The starting design was a helical minibinder of 91 residues, seated by its first two helices against the Rieske iron-sulfur subunit of the cytochrome bc1 complex from Actinomycetes. All structures and binding outcomes described here were computed, not measured.

Starting design: SPEFKQISKLWDLVEKIGNPEATEFLADLIDEVMEKLSPKDRAKVYEKIRKRLAILAEKYRGKTDPAAMAAFKKELSAIVDELVKEAKAAN

Target: MHATRRQALVGTGITLAATAVAGCTTYGDGPAKSDPSDSAGPAPGGGEVIAEVADVPVGSGVIVGDTVVTQPTAGVFKGFSSKCTHKGCTVNEIADGTIHCPCHGSEFNLDGTVAKGPATRPLDAKSVEVEGDSIVLQ

Predicted structure:
């Protein structure tokens, strides 16, 4: 449908659906399984893409700038500040299932809670959402 | 990382004293080690701190009064100062 947009109109009211242009490009939706993100509703627009879903290991995570993104279980993503709650150092490694602060050896679980001191408070949470194949900081 | 694991062991020892003030003081000394030494030199210093801290932690186990804490801080500070000097002189 649609070699040109103007032709569509007359008869179709429209149906168009919307659907048809599928043949040309992904419209930002990745593979067919992108519907799950649709139920999050219209997220507030304008979030920064900080990671790709494929780059966040299950049972681990990645650190991007000042944000930690974890995937504690498959399909569940959590975001945190990388600022350690002990004295403000930046965590720099996720290994052996915990997030590591290099300054004094604090460890945080993938849900942001303290696994081992000297830190005593969880990492500050950051809201992240999956949009298509990407993880977006809200 | 190996450095992270070395530091992590120090916390296991200082916790035996049972005083958060000892914990924060060790954190300040670790900051000093990182400021004064390259990563290459730190590994040997952290291992030596661990050995000496094991002895001090038993000496001060459960001793939380101010005089005990002042003595612990003085002893640990002197140990760390000595070890930092040794590491710099070996280069």
């Amino acid at each position: 449908m649609h070699a040109t947009r103007r032709q569509a109109l007359v008869g179709t009211g429209i149906t168009l659906a919307a659907t048809a242009v599928a043949g040309c490009t992904t419209y930002g939706d990745g593979p067919a399984k992108s519907d799950p993100s649709d139920s999050a509703g219209p997220a507030p627009g304008g979030g920064e893409v900080i990671a790709e879903v494929a780059d966040v290991p299950v049972g681990s995570g990645v650190i991007v700038g000042d944000t930690v993104v974890t995937q504690p279980t498959a399909g569940v993503f959590k975001g945190f500040s990388s600022k350690c709650t002990h004295k403000g150092c930046t965590v720099n490694e996720i290994a052996d299932g915990t997030i590591h602060c290099p300054c004094h050896g604090s460890e945080f679980n993938l849900d942001g809670t303290v696994a081992k001191g000297p830190a005593t408070r969880p990492l500050d949470a950051k809201s992240v959402e999956v949009e298509g194949d990407s993880i977006v900081l809200q | 990382s190996p450095e992270f694991k070395q530091i992590s062991k120090l916390w296991d020892l200082v916790e035996k004293i049972g005083n958060p003030e000892a914990t924060e003081f060790l954190a300040d000394l670790i900051d000093e080690v990182m400021e004064k030494l390259s990563p290459k030199d730190r590994a040997k210093v952290y291992e030596k701190i661990r050995k000496r801290l094991a002895i001090l932690a038993e000496k001060y186990r459960g001793k939380t009064d101010p005089a005990a804490m002042a003595a612990f801080k003085k002893e640990l500070s002197a140990i760390v100062d000595e070890l930092v000097k040794e590491a710099k002189a070996a280069n």

On the binder's first helix, F4 lay across the target's H100, C101, G105, S106 and E107, while W11 rested against the target's H104 and P118. Binder residues I7, A27, I30 and D31 also gathered around H104, and M34 met the neighbouring C103. Polar links ran from the binder's S1 to the target's E93, from S8 and D12 to K116, from E24 to H86, and from both E24 and D28 to K87. This design served as the current lead until a mutant outperformed it.

The first mutant, E35K, reversed the charge of a second-helix residue that had no stable contact with the target. Predicted binding under E35K was severely impaired, and the mutant could not be placed reliably on the target. No lost contact explained this, although an added positive charge may have been unwelcome on a helix facing the target's K87.

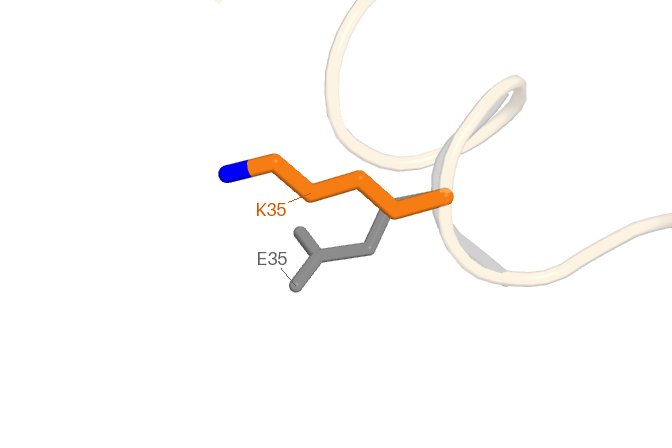
E35K overlaid on the lead's pose, with no target residue near enough to draw; close-ups show the old side chain in gray, the new one in orange and target residues in blue. Throughout, dashed lines are the polar contacts of just the one model drawn; a bond that most other predictions lack is treated as absent in the text.

E24S shortened the binder glutamate that hydrogen-bonded to the target's H86 and formed a salt bridge with K87. Owing to E24S, the modelled complex weakened sharply, leaving no dependable binding geometry. Serine can form hydrogen bonds, but it probably lacked the reach and charge to serve these partners.

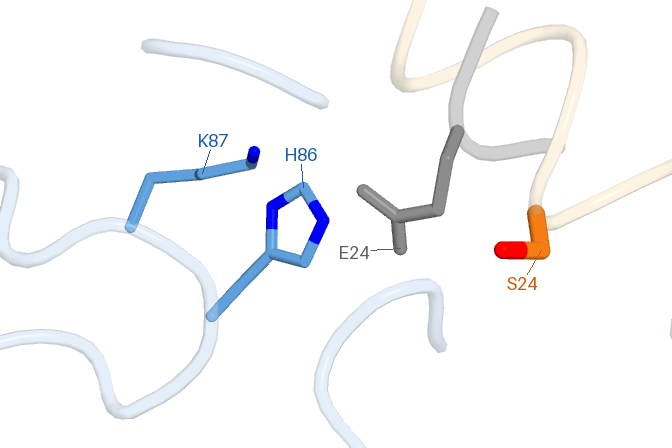
E24S beside the target's H86 and K87.

K5R/T23V altered two binder residues at the rim, where K5 grazed the target's D96 and T23 grazed P118. The computed call for the pair was no real change in binding, and neither mutation was kept. R5 formed a salt bridge with D96 and the nonpolar V23 settled against P118, but the binder's E24 lost its bridge to K87. These gains and losses may have cancelled.

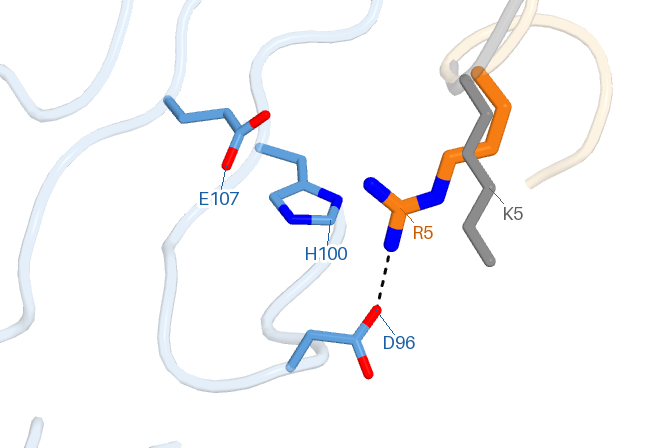
K5R with the target's D96, H100 and E107.

I30H put a polar ring in place of a second-helix isoleucine that leaned on the target's H104. Predicted binding held steady, so the current lead stayed. H30 touched both C103 and H104 and hydrogen-bonded to the C103 backbone. However, the binder's W11 lost its hydrogen bond to the H104 backbone, and D31 no longer fitted closely against that residue. The histidine seemed to trade existing contacts for new ones.

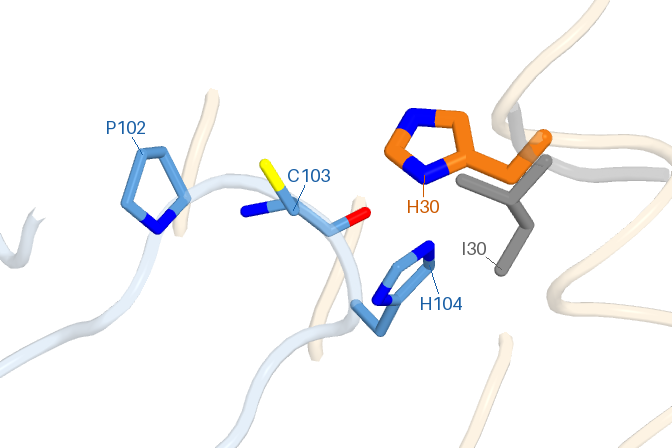
I30H with the target's P102, C103 and H104.

F4R replaced the binder phenylalanine that covered the target's H100, C101 and G105 through E107. Modelled with the target, this mutant appeared to be a far weaker binder, and its placement was uncertain. Arginine might seem a natural partner for the nearby glutamates, but a flexible, charged chain was probably a poor substitute for a flat, nonpolar ring. Glycine has no side chain, so G105 offers the kind of surface on which such a ring can lie close.

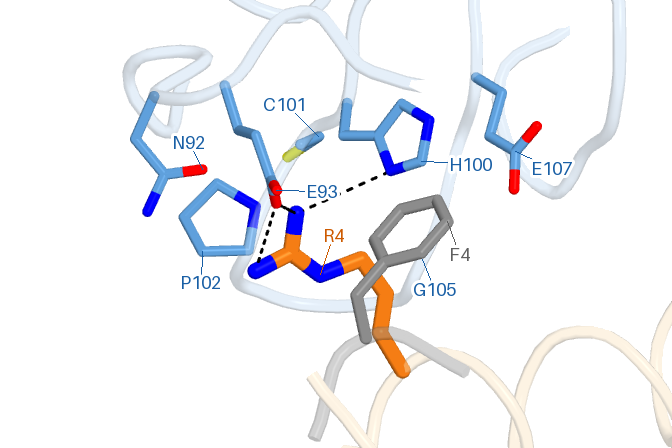
F4R among target residues including E93, H100, C101, G105 and E107.

I7Y enlarged a first-helix residue that rested against the target's H104. Binding under I7Y was predicted to be impaired, and no trustworthy arrangement of the complex emerged. With several binder side chains already surrounding H104, there may have been too little room for tyrosine.

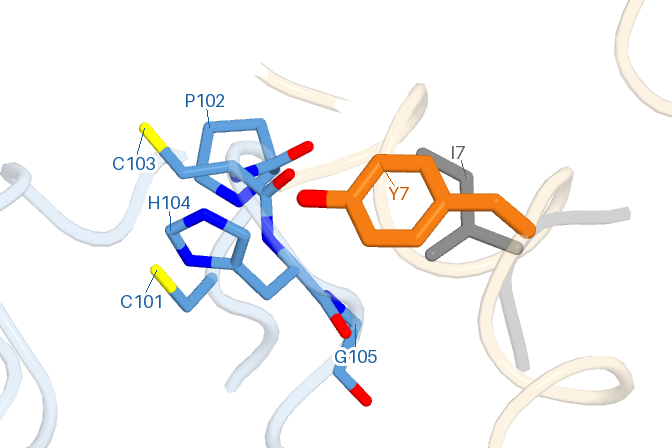
I7Y overlaid on the lead's pose, near target residues C101 through G105.

D31E added one methylene group to the binder aspartate that lay against the target's H104 and hydrogen-bonded to it. With this mutation the computed complex weakened greatly and had no well-defined pose. Because the charge was unchanged, the likely problem was geometry: the longer side chain may have carried the carboxylate past its partner.

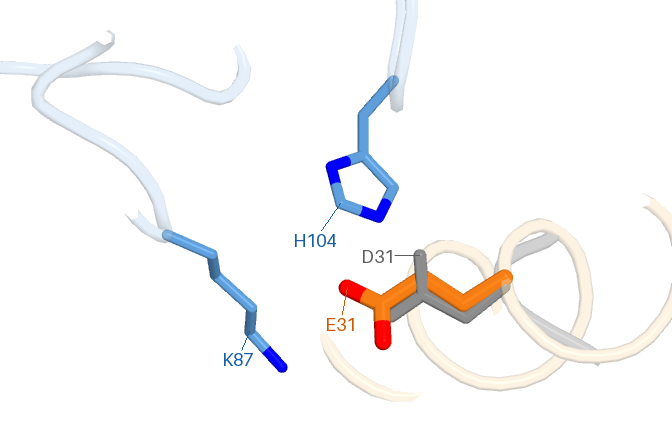
D31E overlaid on the lead's pose, with the target's K87 and H104.

T23V/D31F revisited the binder's light contact with P118 and put an aromatic ring in place of the aspartate bonded to H104. The predicted result was a heavy loss of binding, with no reliable model of the contacts. T23V had been tolerated alongside K5R, so suspicion fell on D31F, whose ring could not reproduce the carboxylate's hydrogen bond. The pair did not isolate that effect.

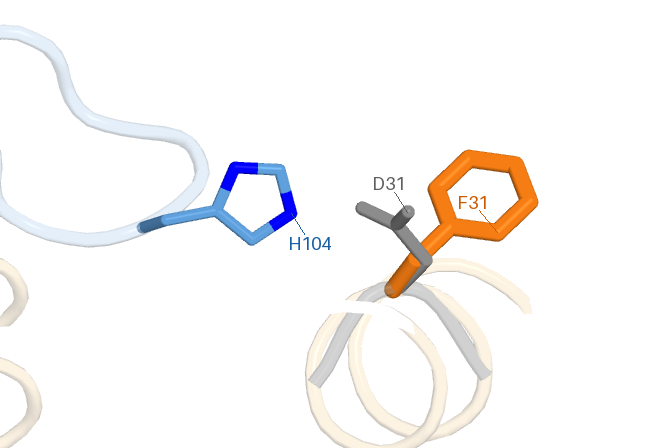
D31F overlaid on the lead's pose, beside the target's H104.

F4Y added a hydroxyl to the binder ring that lay over the target's H100, C101 and G105. Predicted binding deteriorated, though less than with arginine, and the pose was again uncertain. Keeping the ring may have preserved some of the fit, while the hydroxyl perhaps crowded the site or was buried without a good partner.

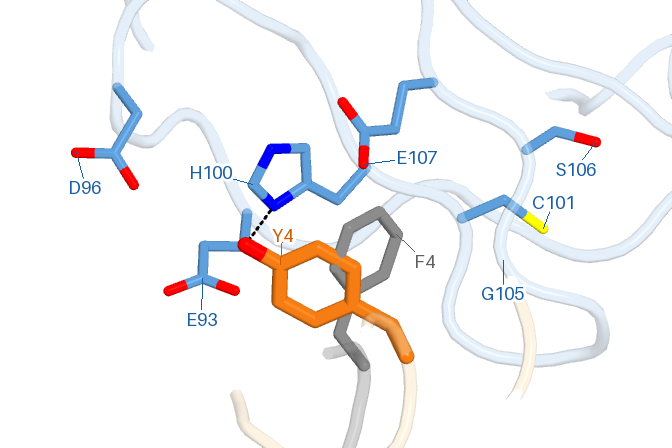
F4Y among target residues including E93, D96, H100, G105 and E107.

F4Y/D31E combined two small enlargements, at the ring covering G105 and at the aspartate bonded to H104. In the model this was a much weaker binder that found no convincing position on the target. Each mutation had been unfavorable alone, and neither appeared to compensate for the other.

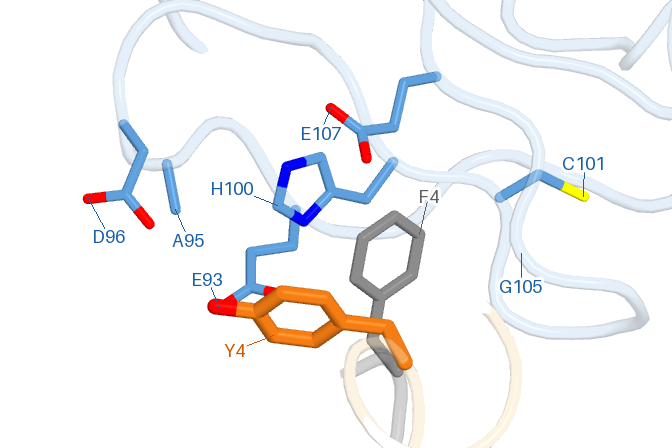
F4Y from the double mutant, overlaid on the lead's pose near target residues including H100, C101, G105 and E107.

E24Y exchanged the binder glutamate that engaged H86 and K87 for a large, neutral aromatic residue. Computed binding under E24Y was badly impaired, and the interface could not be defined with confidence. Since both a small and a large hydroxyl-bearing residue had now fared poorly here, the site seemed to prefer a carboxylate at glutamate's reach.

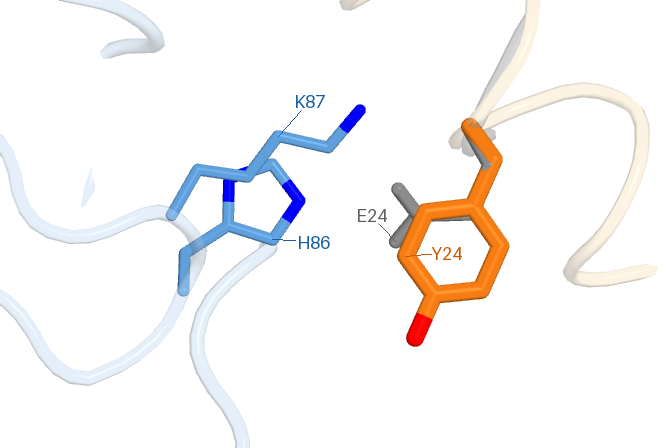
E24Y overlaid on the lead's pose, with the target's H86 and K87.

K51E/E75D reversed a charge on the binder's third helix and shortened an acidic residue on the fourth, neither of which had lasting contact with the target. Owing to this pair, the predicted complex strengthened, and the mutant became the current lead. The new residues also stayed clear of the target. Elsewhere, the binder's S8 lost a backbone hydrogen bond with K116, and E24 lost its bridge to K87. The contacts did not explain the gain. An effect on the binder's fold or overall charge was possible, but neither mutation could be credited separately.

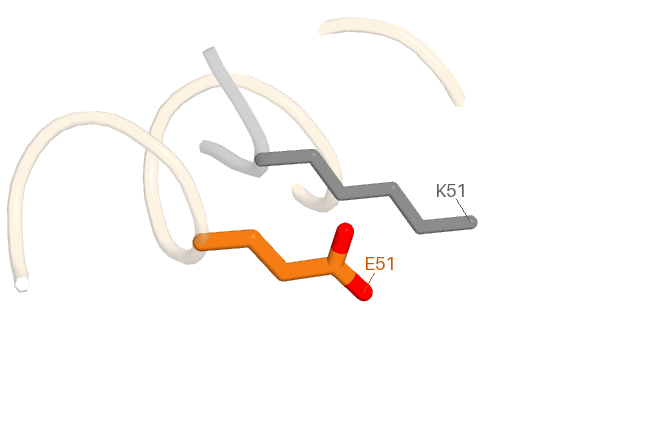
K51E, with no target residue near enough to draw.

F4I/D31E, built on this new lead, put a branched aliphatic residue in place of the ring over G105 and again lengthened the aspartate at H104. The computed call was a large loss of binding, without a credible bound arrangement. D31E alone had been very damaging in the starting design, so this mutant said little about isoleucine at position 4.

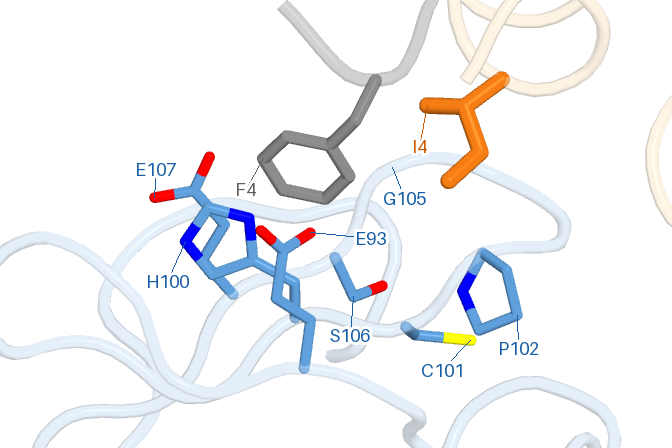
F4I among target residues including H100, C101, G105, S106 and E107.

F4E/I7L changed two neighbours on the binder's first helix, the ring spanning H100, C101 and G105 through E107, and the isoleucine against H104. Predicted binding deteriorated steeply, and the model gave no secure placement. Glutamate removed the ring and brought negative charge near the target's E93 and E107, making it the likelier cause, although leucine's different branching could also have contributed.

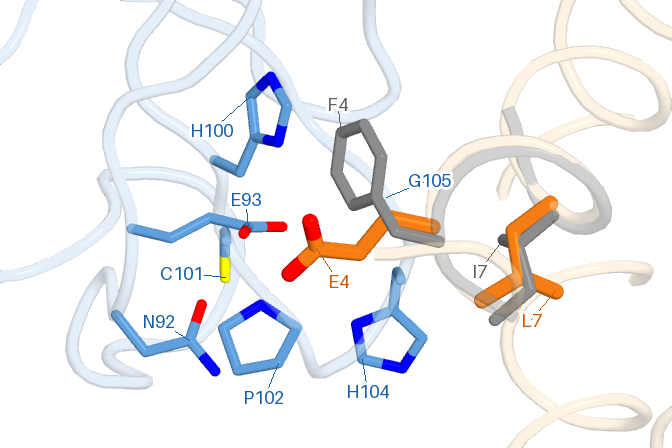
F4E/I7L overlaid on the lead's pose, near target residues including E93, H100, C101, H104 and G105.

W11F/E24Y altered both contacting helices. In the current lead, W11 hydrogen-bonded to the backbone of the target's H104 and lay against H104, K116, G117 and P118, while E24 still bonded to H86. The modelled mutant was seemingly a weaker binder, and its contacts were unresolved. Phenylalanine is smaller than tryptophan and lacks its hydrogen-bonding ring nitrogen, but E24Y had already been harmful alone, so the cost of W11F remained unknown.

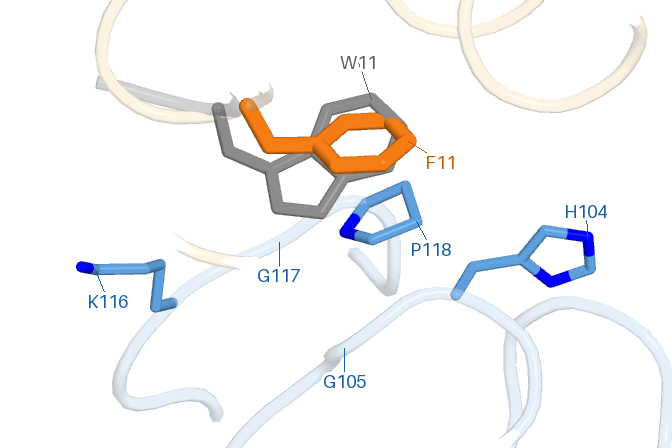
W11F overlaid on the lead's pose, with the target's H104, G105, K116, G117 and P118.

K16L replaced a first-helix lysine that made no persistent contact with the target. Predicted binding under K16L improved, and the mutation joined K51E/E75D in the current lead. L16 did not engage the target either, so any benefit was presumably indirect. Leucine suits helices and might have steadied the one carrying F4 and W11, and the exchange also removed a positive charge.

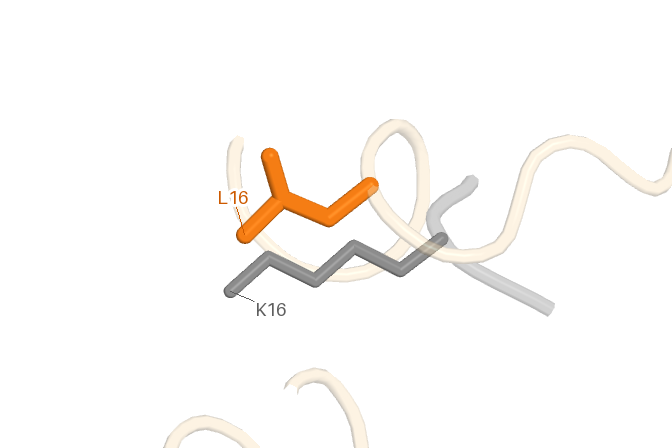
K16L, with no target residue near enough to draw.

D65G removed the side chain of a binder loop residue that had no regular contact with the target. With D65G the computed complex strengthened, and this mutant became the current lead. G65 likewise made no stable contact, leaving the gain unexplained at the interface. Glycine can adopt backbone angles that strain other residues, which may have eased the loop.

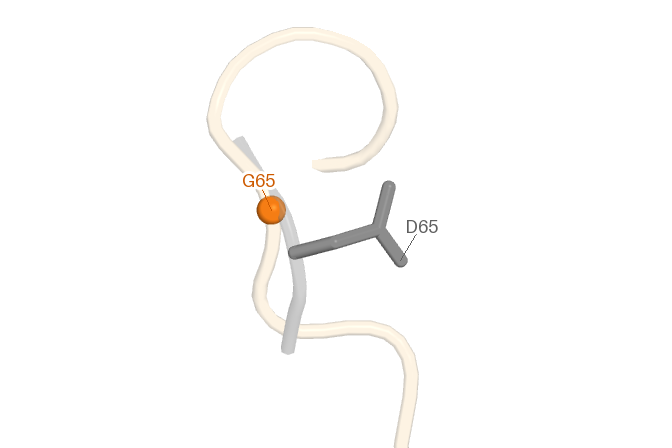
D65G, with no target residue near enough to draw.

The best design overall was therefore K16L/K51E/D65G/E75D, predicted to bind far better than the starting design and modelled with a well-defined interface.

Final design: SPEFKQISKLWDLVELIGNPEATEFLADLIDEVMEKLSPKDRAKVYEKIRERLAILAEKYRGKTGPAAMAAFKKDLSAIVDELVKEAKAAN

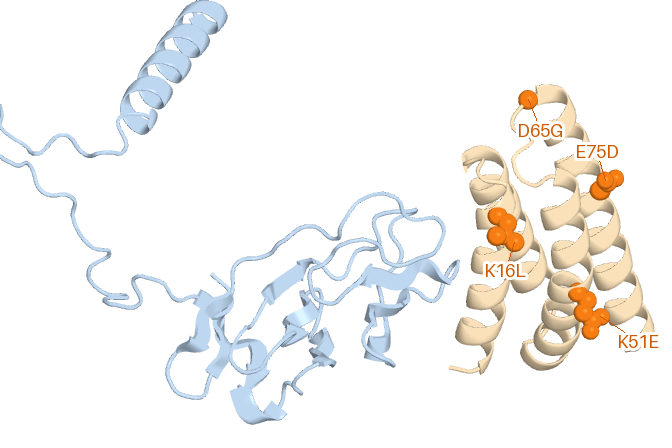
The whole final complex, with the target in pale blue, the binder in pale orange and side chains that differ from the start as orange spheres.

For this target, the predictions favored a binder that closely surrounded H104 and covered the surface beside it. Binder position 4 did best with phenylalanine over the target's H100, C101 and G105 through E107. Position 31 called for a short aspartate bonded to H104, and position 24 for a glutamate reaching H86, whose additional bridge to K87 appeared dispensable. Tryptophan at position 11 spanned H104 and K116 through P118, although it was never changed alone. In the final model, the binder's A27 against H104, T23 against P118, S1 bonded to E93, S8 bonded to E107 and K116, and D12 paired with K116 completed the interface.

The predictions argued against charged or hydroxyl-bearing replacements for F4, extra length or bulk at D31, neutral substitutes for E24, a large aromatic at position 7 and lysine at position 35. Added contacts from positions 5, 23 and 30 brought no net benefit when existing ones were lost. What they favored was keeping the central side chains intact and varying the supporting helices and loops, where every predicted gain arose.